# A helical minibinder against a Bacteroidota regulator

We start with a 91-residue minibinder that lays its first two helices against a putative transcriptional regulator from Bacteroidota. Every structure and every effect on binding here is computed rather than measured.

The target: MNSKKETHKDCEAGMLYLQDTLEAIHGKWKTLVLFSIMNGNKRFKEIKNSIPKISGKVLAKELRDLEQNKLINRTIQDDLLTIIEYTPTLHTTTLRSVFISMIDWGKVHRKKIIEDW

The starting binder: GDDDAVDERIRDAADDHILQFKASNNLDDLRRFVRSLARRGPSRGVRRAFLEILPAAIDGADNDPDLSPELRARVLALAADVGDLYEEARR

Predicted structure:
């Protein structure tokens, strides 16, 4: 049976895809910033207030990186007040299931830490 | 009334622009906001916004080590423009 060979090929492909995912969304703050925007926080101060302890300078850097990587849009919504809004790109909306899975695993992991560590 | 609601929207927008300017030194967005307020004309909300923007710009020019001399000069020019607009709005 060729299951070992197929398993090795599947692991190589999985590693490549996981690397691509991490390059897109990993980081101390980047994942949290993206999650905040996916949850509908559009204004700089809303996003900042949704993430405990993030500084304005760090948030600005992460927003620039996310925009440059085409994961969020930065738009001006009001001609008079020039309101700047951050919204997910269409591609980014497909990350919802990934965040749900990460959150679900985090719940299990946190319970294990509290009960066993 | 309606005037109070407009003033609150201006205040909210000014707070957001000042935060973003302090965080990123993105002068173009702040300058665009200042010009938009000027076109709106004098009001209590616009005068208050200029009073908040002016010290933020001066503080950035004086105290941000990441500003190039060229960018610092542009920030000071914006501060001068805001000062003039405030005086016109106060008359």
């Amino acid at each position: 049976m060729n299951s070992k060979k197929e398993t090795h090929k599947d692991c190589e492909a999985g590693m490549l895809y996981l690397q691509d995912t991490l390059e897109a969304i990993h980081g101390k703050w980047k994942t949290l910033v993206l999650f905040s925007i996916m949850n509908g926080n559009k204004r700089f101060k809303e996003i900042k207030n949704s993430i405990p302890k993030i500084s304005g300078k760090v948030l600005a850097k992460e927003l620039r990186d996310l925009e440059q990587n085409k994961l969020i849009n930065r738009t001006i919504q009001d001609d008079l007040l020039t309101i700047i809004e951050y919204t997910p790109t269409l591609h980014t909306t497909t990350l919802r299931s990934v965040f749900i899975s990460m959150i679900d695993w985090g719940k299990v992991h946190r319970k294990k830490i509290i009960e066993d560590w | 009334g309606d005037d109070d609601a407009v003033d609150e929207r201006i205040r909210d927008a000014a707070d957001d622009h000042i935060l973003q300017f302090k965080a990123s030194n993105n002068l173009d967005d702040l300058r665009r906001f200042v010009r938009s307020l000027a076109r709106r004309g004098p009001s209590r909300g616009v005068r208050r916004a200029f009073l908040e923007i002016l010290p933020a710009a001066i503080d950035g020019a004086d105290n941000d080590p990441d500003l190039s001399p060229e960018l610092r000069a542009r920030v000071l020019a914006l501060a001068a423009d805001v000062g003039d607009l405030y005086e016109e709005a106060r008359r």

Helix 1 runs past the target's Arg43, Phe44 and Lys45. Helix 2 faces two target strands, bearing Arg74, Ile76 and Ile84, and their connecting loop, which carries Leu81 and Thr82. From here on, residues are the binder's unless assigned to the target.

## Helix 1 and its partners

Our first variant combines Q20A in helix 1 with G41P in a loop, and predicted affinity decreases sharply. Gln20 rests on target Phe44 and hydrogen-bonds to target Tyr86, while Gly41 has no steady partner. The variant has no reliable pose, and we cannot separate the two substitutions.

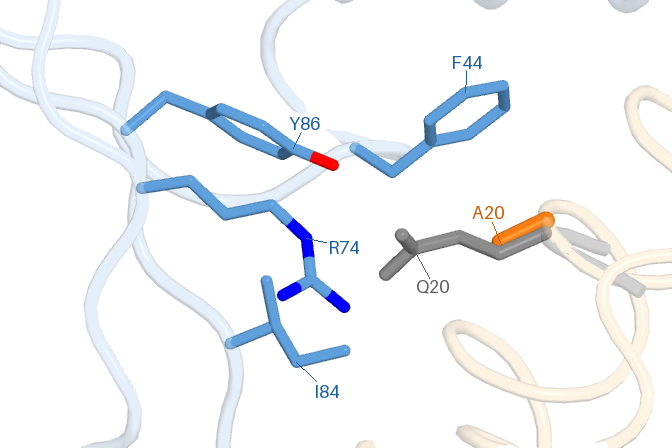
Q20A near target Phe44 and Tyr86, with the old side chain gray, the new one orange and target residues blue. Each close-up shows one of several predicted models, with close polar atoms joined by dashes; the text counts only contacts that most of the models share.

R9Y in helix 1, with N25K in a loop, is predicted to be helpful. Tyr9 gives up arginine's salt bridge to target Asp78 but stays against target Leu81, which plausibly suits an aromatic ring. Lys25 makes no lasting contact. Nearby, Asp15 gains a salt bridge to target Lys45, and Asp16 a hydrogen bond to the backbone of target Phe44, while salt bridges to target Arg43 disappear. Both substitutions enter the running best.

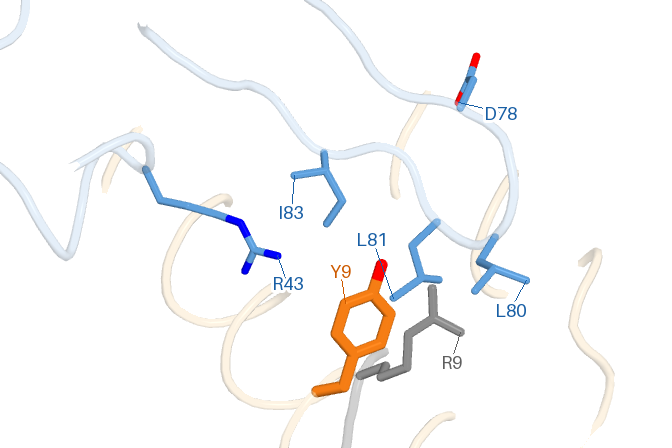
R9Y beside target Asp78, Leu80 and Leu81.

## Helix 2 and the target's strands

D29G and F33Q, both in helix 2, bring a large predicted loss. Glycine cannot reproduce Asp29's salt bridge to target Arg74 or its packing against target Ile84. Glutamine puts a polar group where Phe33 covers target Leu81 and Thr82. No convincing complex emerges.

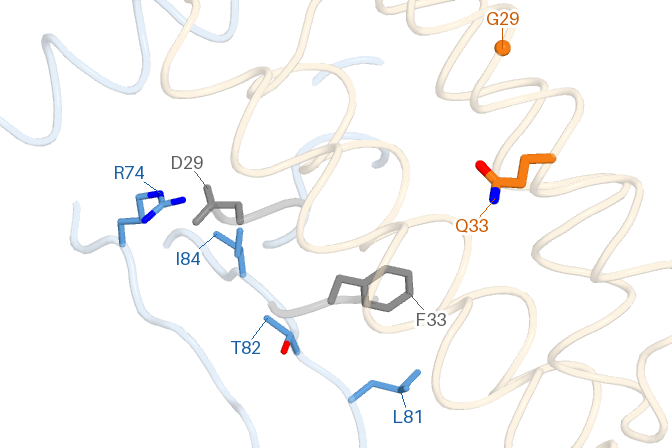
D29G and F33Q laid onto the earlier pose, near target Arg74, Leu81, Thr82 and Ile84.

D12L in helix 1 with R32A in helix 2 is predicted to be very harmful. Asp12 only grazes the target, whereas Arg32 lies against target Ile76 and Thr82 and pairs with target Asp78. Losing arginine seems the likelier cause, though the variant's placement is uncertain.

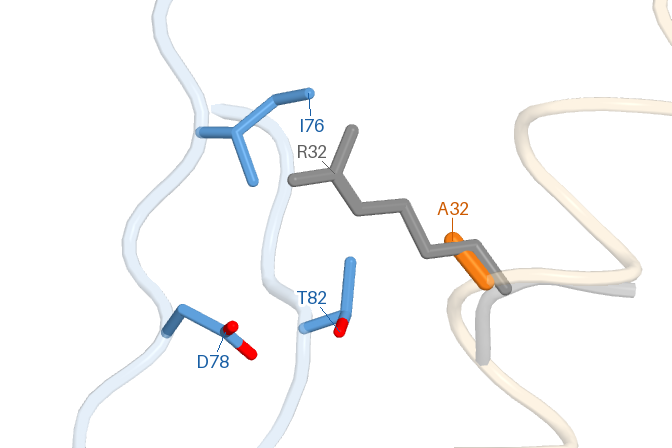
R32A beside target Ile76, Asp78 and Thr82.

R32N with F33L is predicted to diminish binding greatly. Asparagine lacks arginine's reach and charge for target Asp78, and leucine offers target Leu81 less surface than phenylalanine. Without a dependable pose, either explanation remains possible.

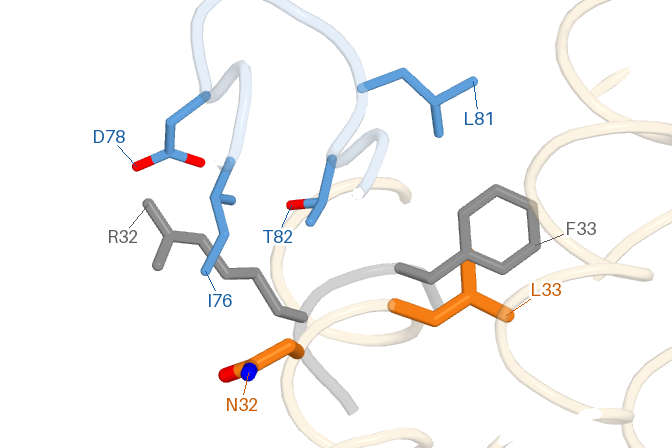
R32N and F33L near target Ile76, Asp78, Leu81 and Thr82.

## Around the target's Leu81 loop

With Y9M and F33H, predicted affinity decreases. Met9 still meets target Leu81, while His33 trades phenylalanine's packing for hydrogen bonds to target Thr82 and the target's Leu81 backbone. The acidic residues of helix 1 revert to their starting partners. Perhaps nonpolar cover is worth more here than extra hydrogen bonds.

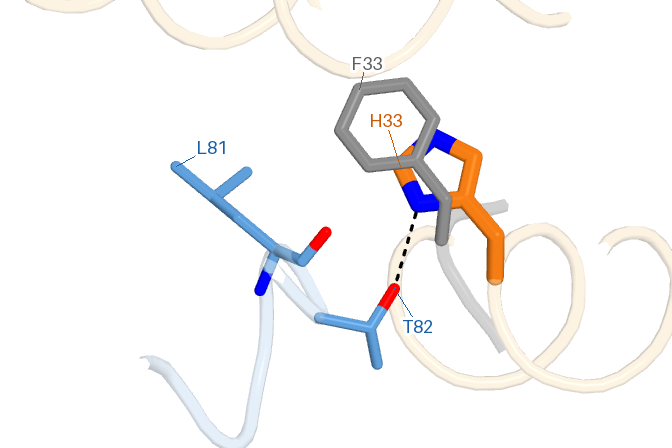
F33H beside target Leu81 and Thr82.

Y9V and S24M, both in helix 1, produce a steep predicted loss. Valine has less reach toward target Leu81, and methionine adds bulk where Ser24 just brushes target Ala60. The binder cannot be placed with confidence, so a gap and crowding are both guesses.

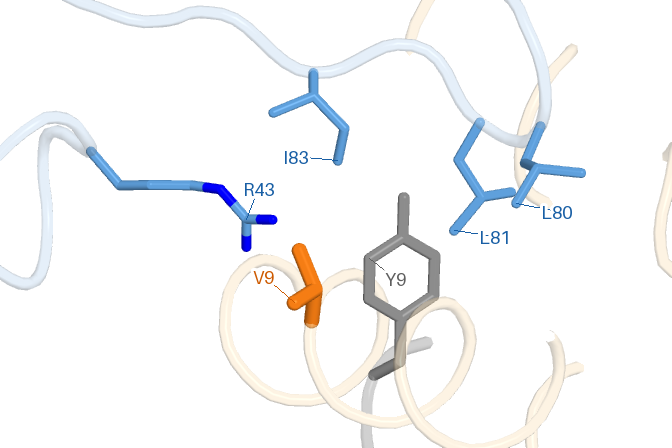
Y9V laid onto the earlier pose, near target Leu80, Leu81 and Ile83.

Next come Y9R and A23G in helix 1 with S36T and R40L in helix 2, together predicted to be strongly harmful. Tyr9, Ser36 and Arg40 all touch target Leu81, and Ala23 sits against target Phe44 and Gly56. Glycine removes that methyl group and may loosen the helix, but we have no trustworthy pose to check.

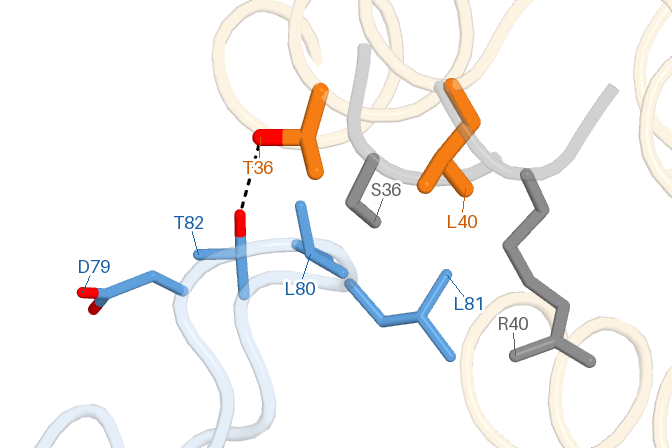
S36T and R40L beside the target loop from Asp79 to Thr82.

Y9W, I10W and A13L in helix 1, plus L37Y in helix 2, are predicted to diminish binding severely. All four positions lie near target Leu81, and all four side chains grow. Overfilling that space could explain why no clear binding mode appears.

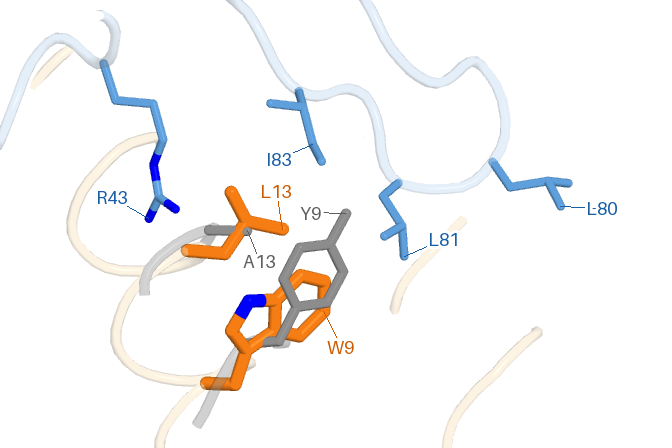
Y9W and A13L near target Arg43, Leu81 and Ile83.

N26R, in the loop after helix 1, together with R40L is predicted to boost binding. Leu40 keeps the contact with target Leu81 and sheds a charge, plausibly a better match for a nonpolar neighbor. Arg26 lies against target Arg74, which asparagine hardly reaches, although their charges are alike. We cannot divide the credit, and both join the running best.

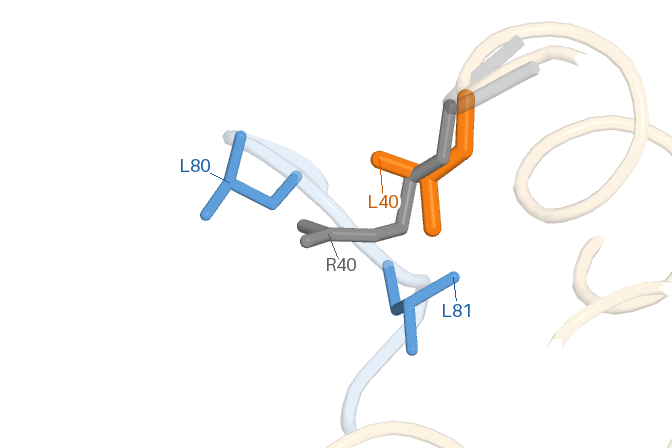
R40L beside target Leu80 and Leu81.

## Polar contacts along both helices

Q20E with S36T gives a large predicted loss. Glu20 retains glutamine's contacts and adds a salt bridge to target Arg74. Thr36 still packs against the target loop but loses serine's hydrogen bond to the backbone of target Thr82, possibly because its extra methyl group turns the hydroxyl away. Asp16 also loses its bond to the target's Phe44 backbone.

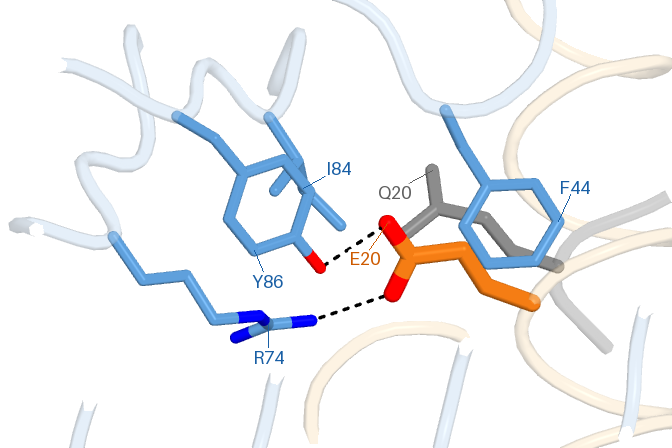
Q20E among target Phe44, Arg74 and Tyr86.

With V6E, Y9R, R26D and P55R, predicted affinity decreases markedly. Arg9 scarcely reaches target Leu81, where tyrosine covers both it and target Leu80. Asp26 only skims target Arg74 despite the opposite charge, and Arg32 lets go of target Ile76 and Asp78. Positions 6 in helix 1 and 55 in helix 3 have no steady contacts, so the lost packing is the more visible explanation.

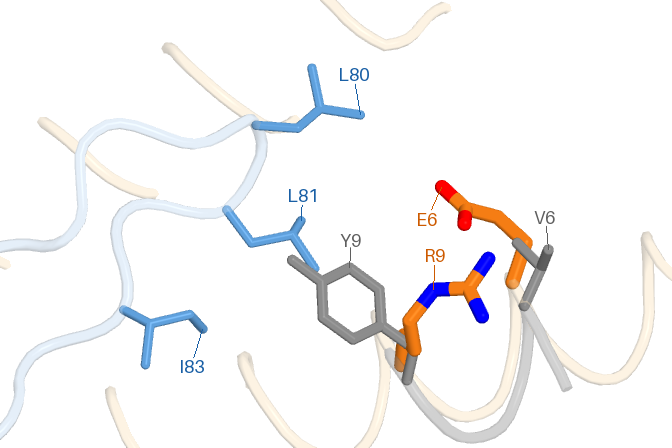
Y9R and V6E with target Leu80, Leu81 and Ile83.

D16V, D29H, S36T and the loop substitution D66E are predicted to be highly harmful. Valine cannot make Asp16's side-chain hydrogen bonds to the target backbone at Phe44 and Lys45. Histidine removes the acid facing target Arg74, and glutamate lengthens the one paired with target Lys57. The pose is unresolved, and any of the four could contribute.

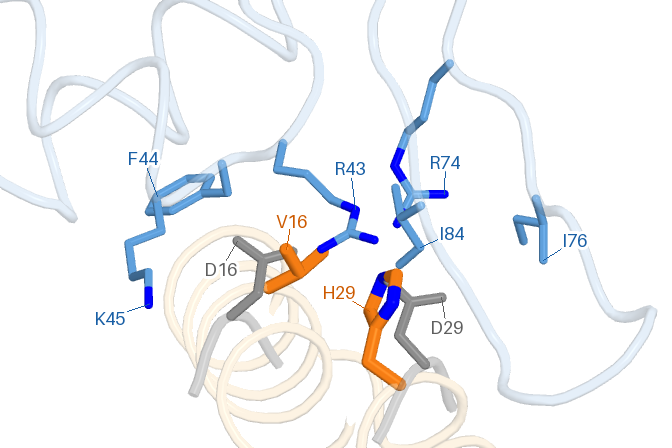
D16V and D29H laid onto the earlier pose, near target Phe44, Lys45, Arg74 and Ile84.

H17W in helix 1 with R26K is predicted to diminish binding substantially. Trp17 preserves histidine's contacts with target Thr82 and Ile84, but Lys26 leaves target Arg74. Asp29 comes off target Ile84, and Asp15 loses its salt bridge to target Lys45, suggesting that the larger ring may shift its neighbors.

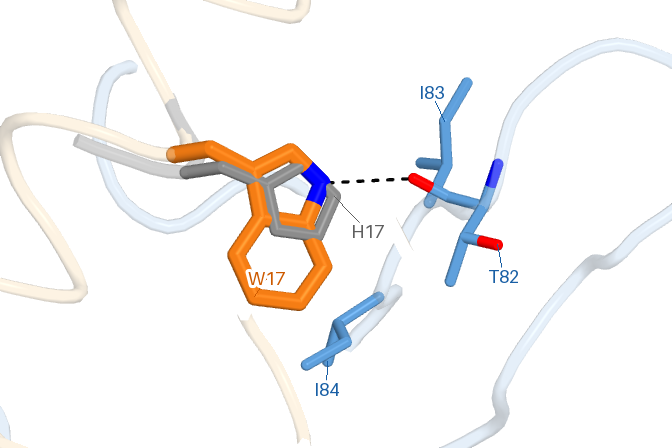
H17W beside target Thr82, Ile83 and Ile84.

Q20Y and S36Q yield a heavy predicted loss. Tyr20 stays on target Phe44 without bonding to target Tyr86, while Gln36 adds hydrogen bonds to target Asp78 and Thr82. Meanwhile, Asp16, His17 and Leu19 each lose a packing contact, so the added bulk may unseat helix 1.

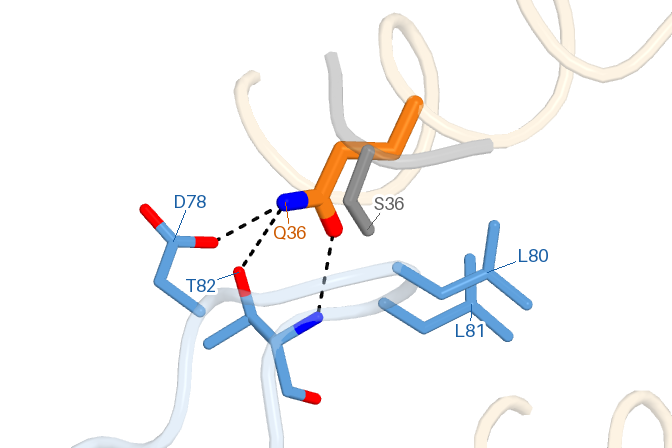
S36Q near target Asp78, Leu81 and Thr82.

For R26E with S36T, predicted affinity decreases steeply. Glutamate could in principle pair with target Arg74, but no credible pose results. Every variant so far carrying Thr36 fares badly, hinting at a tight fit beside target Thr82, though that substitution never appears alone.

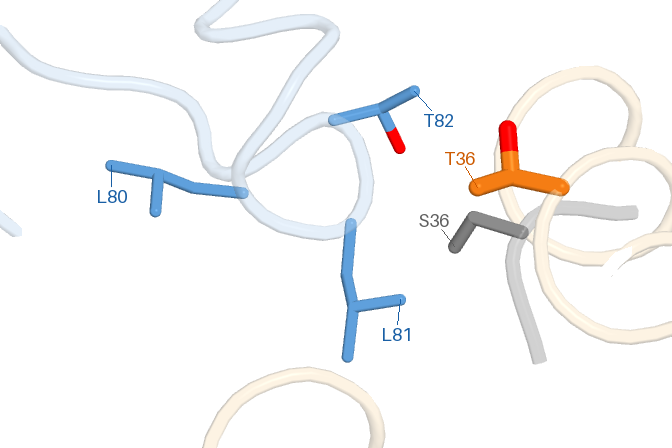
S36T beside target Leu80, Leu81 and Thr82.

R32N and F33L return on the current running best and are again predicted to be very harmful. The side chains meeting target Ile76, Asp78, Leu81 and Thr82 shrink, and the pose is once more uncertain. Arg26 and Leu40 apparently cannot compensate.

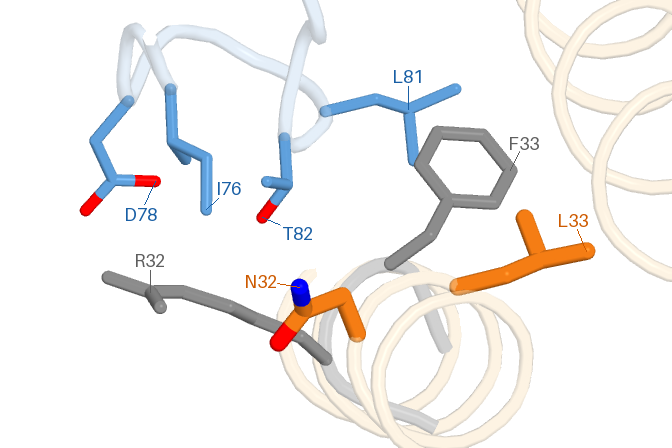
R32N and F33L with target Ile76, Asp78, Leu81 and Thr82.

G1S at the amino terminus, D15E and Q20A in helix 1, and E52D in helix 3 give a predicted gain. Glu15 keeps the salt bridge to target Lys45, and Ala20 stays against target Phe44 while giving up the bond to target Tyr86. Positions 1 and 52 make no steady contact, and the contacts do not explain the gain. All four are kept. Since Ala20 is tolerated here, G41P becomes the likelier culprit in our first variant, although the backgrounds differ.

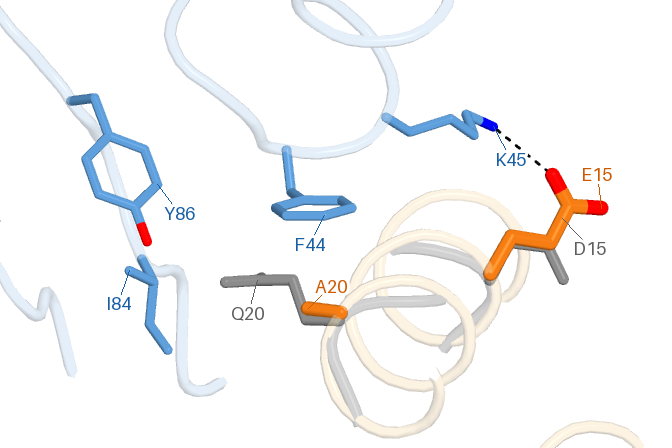
Q20A and D15E near target Phe44, Lys45 and Tyr86.

## The whole interface

That variant is the overall best, with a confidently modelled interface and a large predicted gain over the start. It carries G1S, R9Y, D15E, Q20A, N25K, N26R, R40L and E52D.

Its sequence: SDDDAVDEYIRDAAEDHILAFKASKRLDDLRRFVRSLARLGPSRGVRRAFLDILPAAIDGADNDPDLSPELRARVLALAADVGDLYEEARR

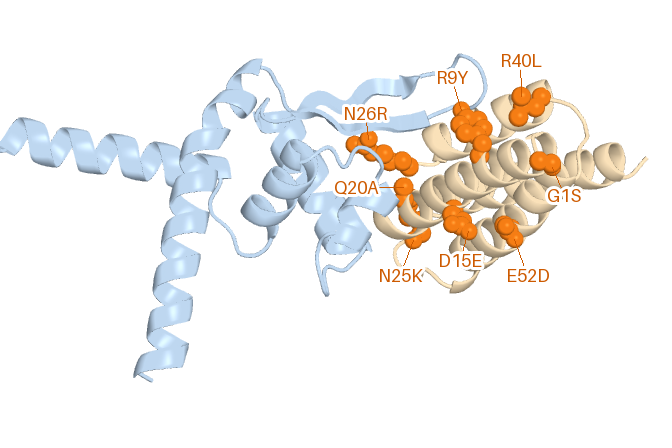
The final complex, with the target pale blue, the binder pale orange and side chains that differ from the start as orange spheres.

So what does this target want? The predictions favor a fitted, largely nonpolar surround for target Leu81, built from Tyr9, Phe33, Leu37 and Leu40. Against target Phe44, they favor Leu19 and the small Ala20 and Ala23.

They also favor compact hydrogen-bonding side chains that reach the target's backbone: Asp16 at target Phe44 and Lys45, and His17 and Ser36 at target Thr82. Acids at positions 15 and 29 meet target Lys45 and Arg74, while Arg32 supplies both packing and a partner for target Asp78.

Because the substitutions come in groups, the cautions are inferences. The predictions argue against shortening Arg32, making position 33 polar, enlarging His17 or Ser36, and crowding target Leu81. They favor preserving the existing fit over adding a salt bridge or hydrogen bond at its expense.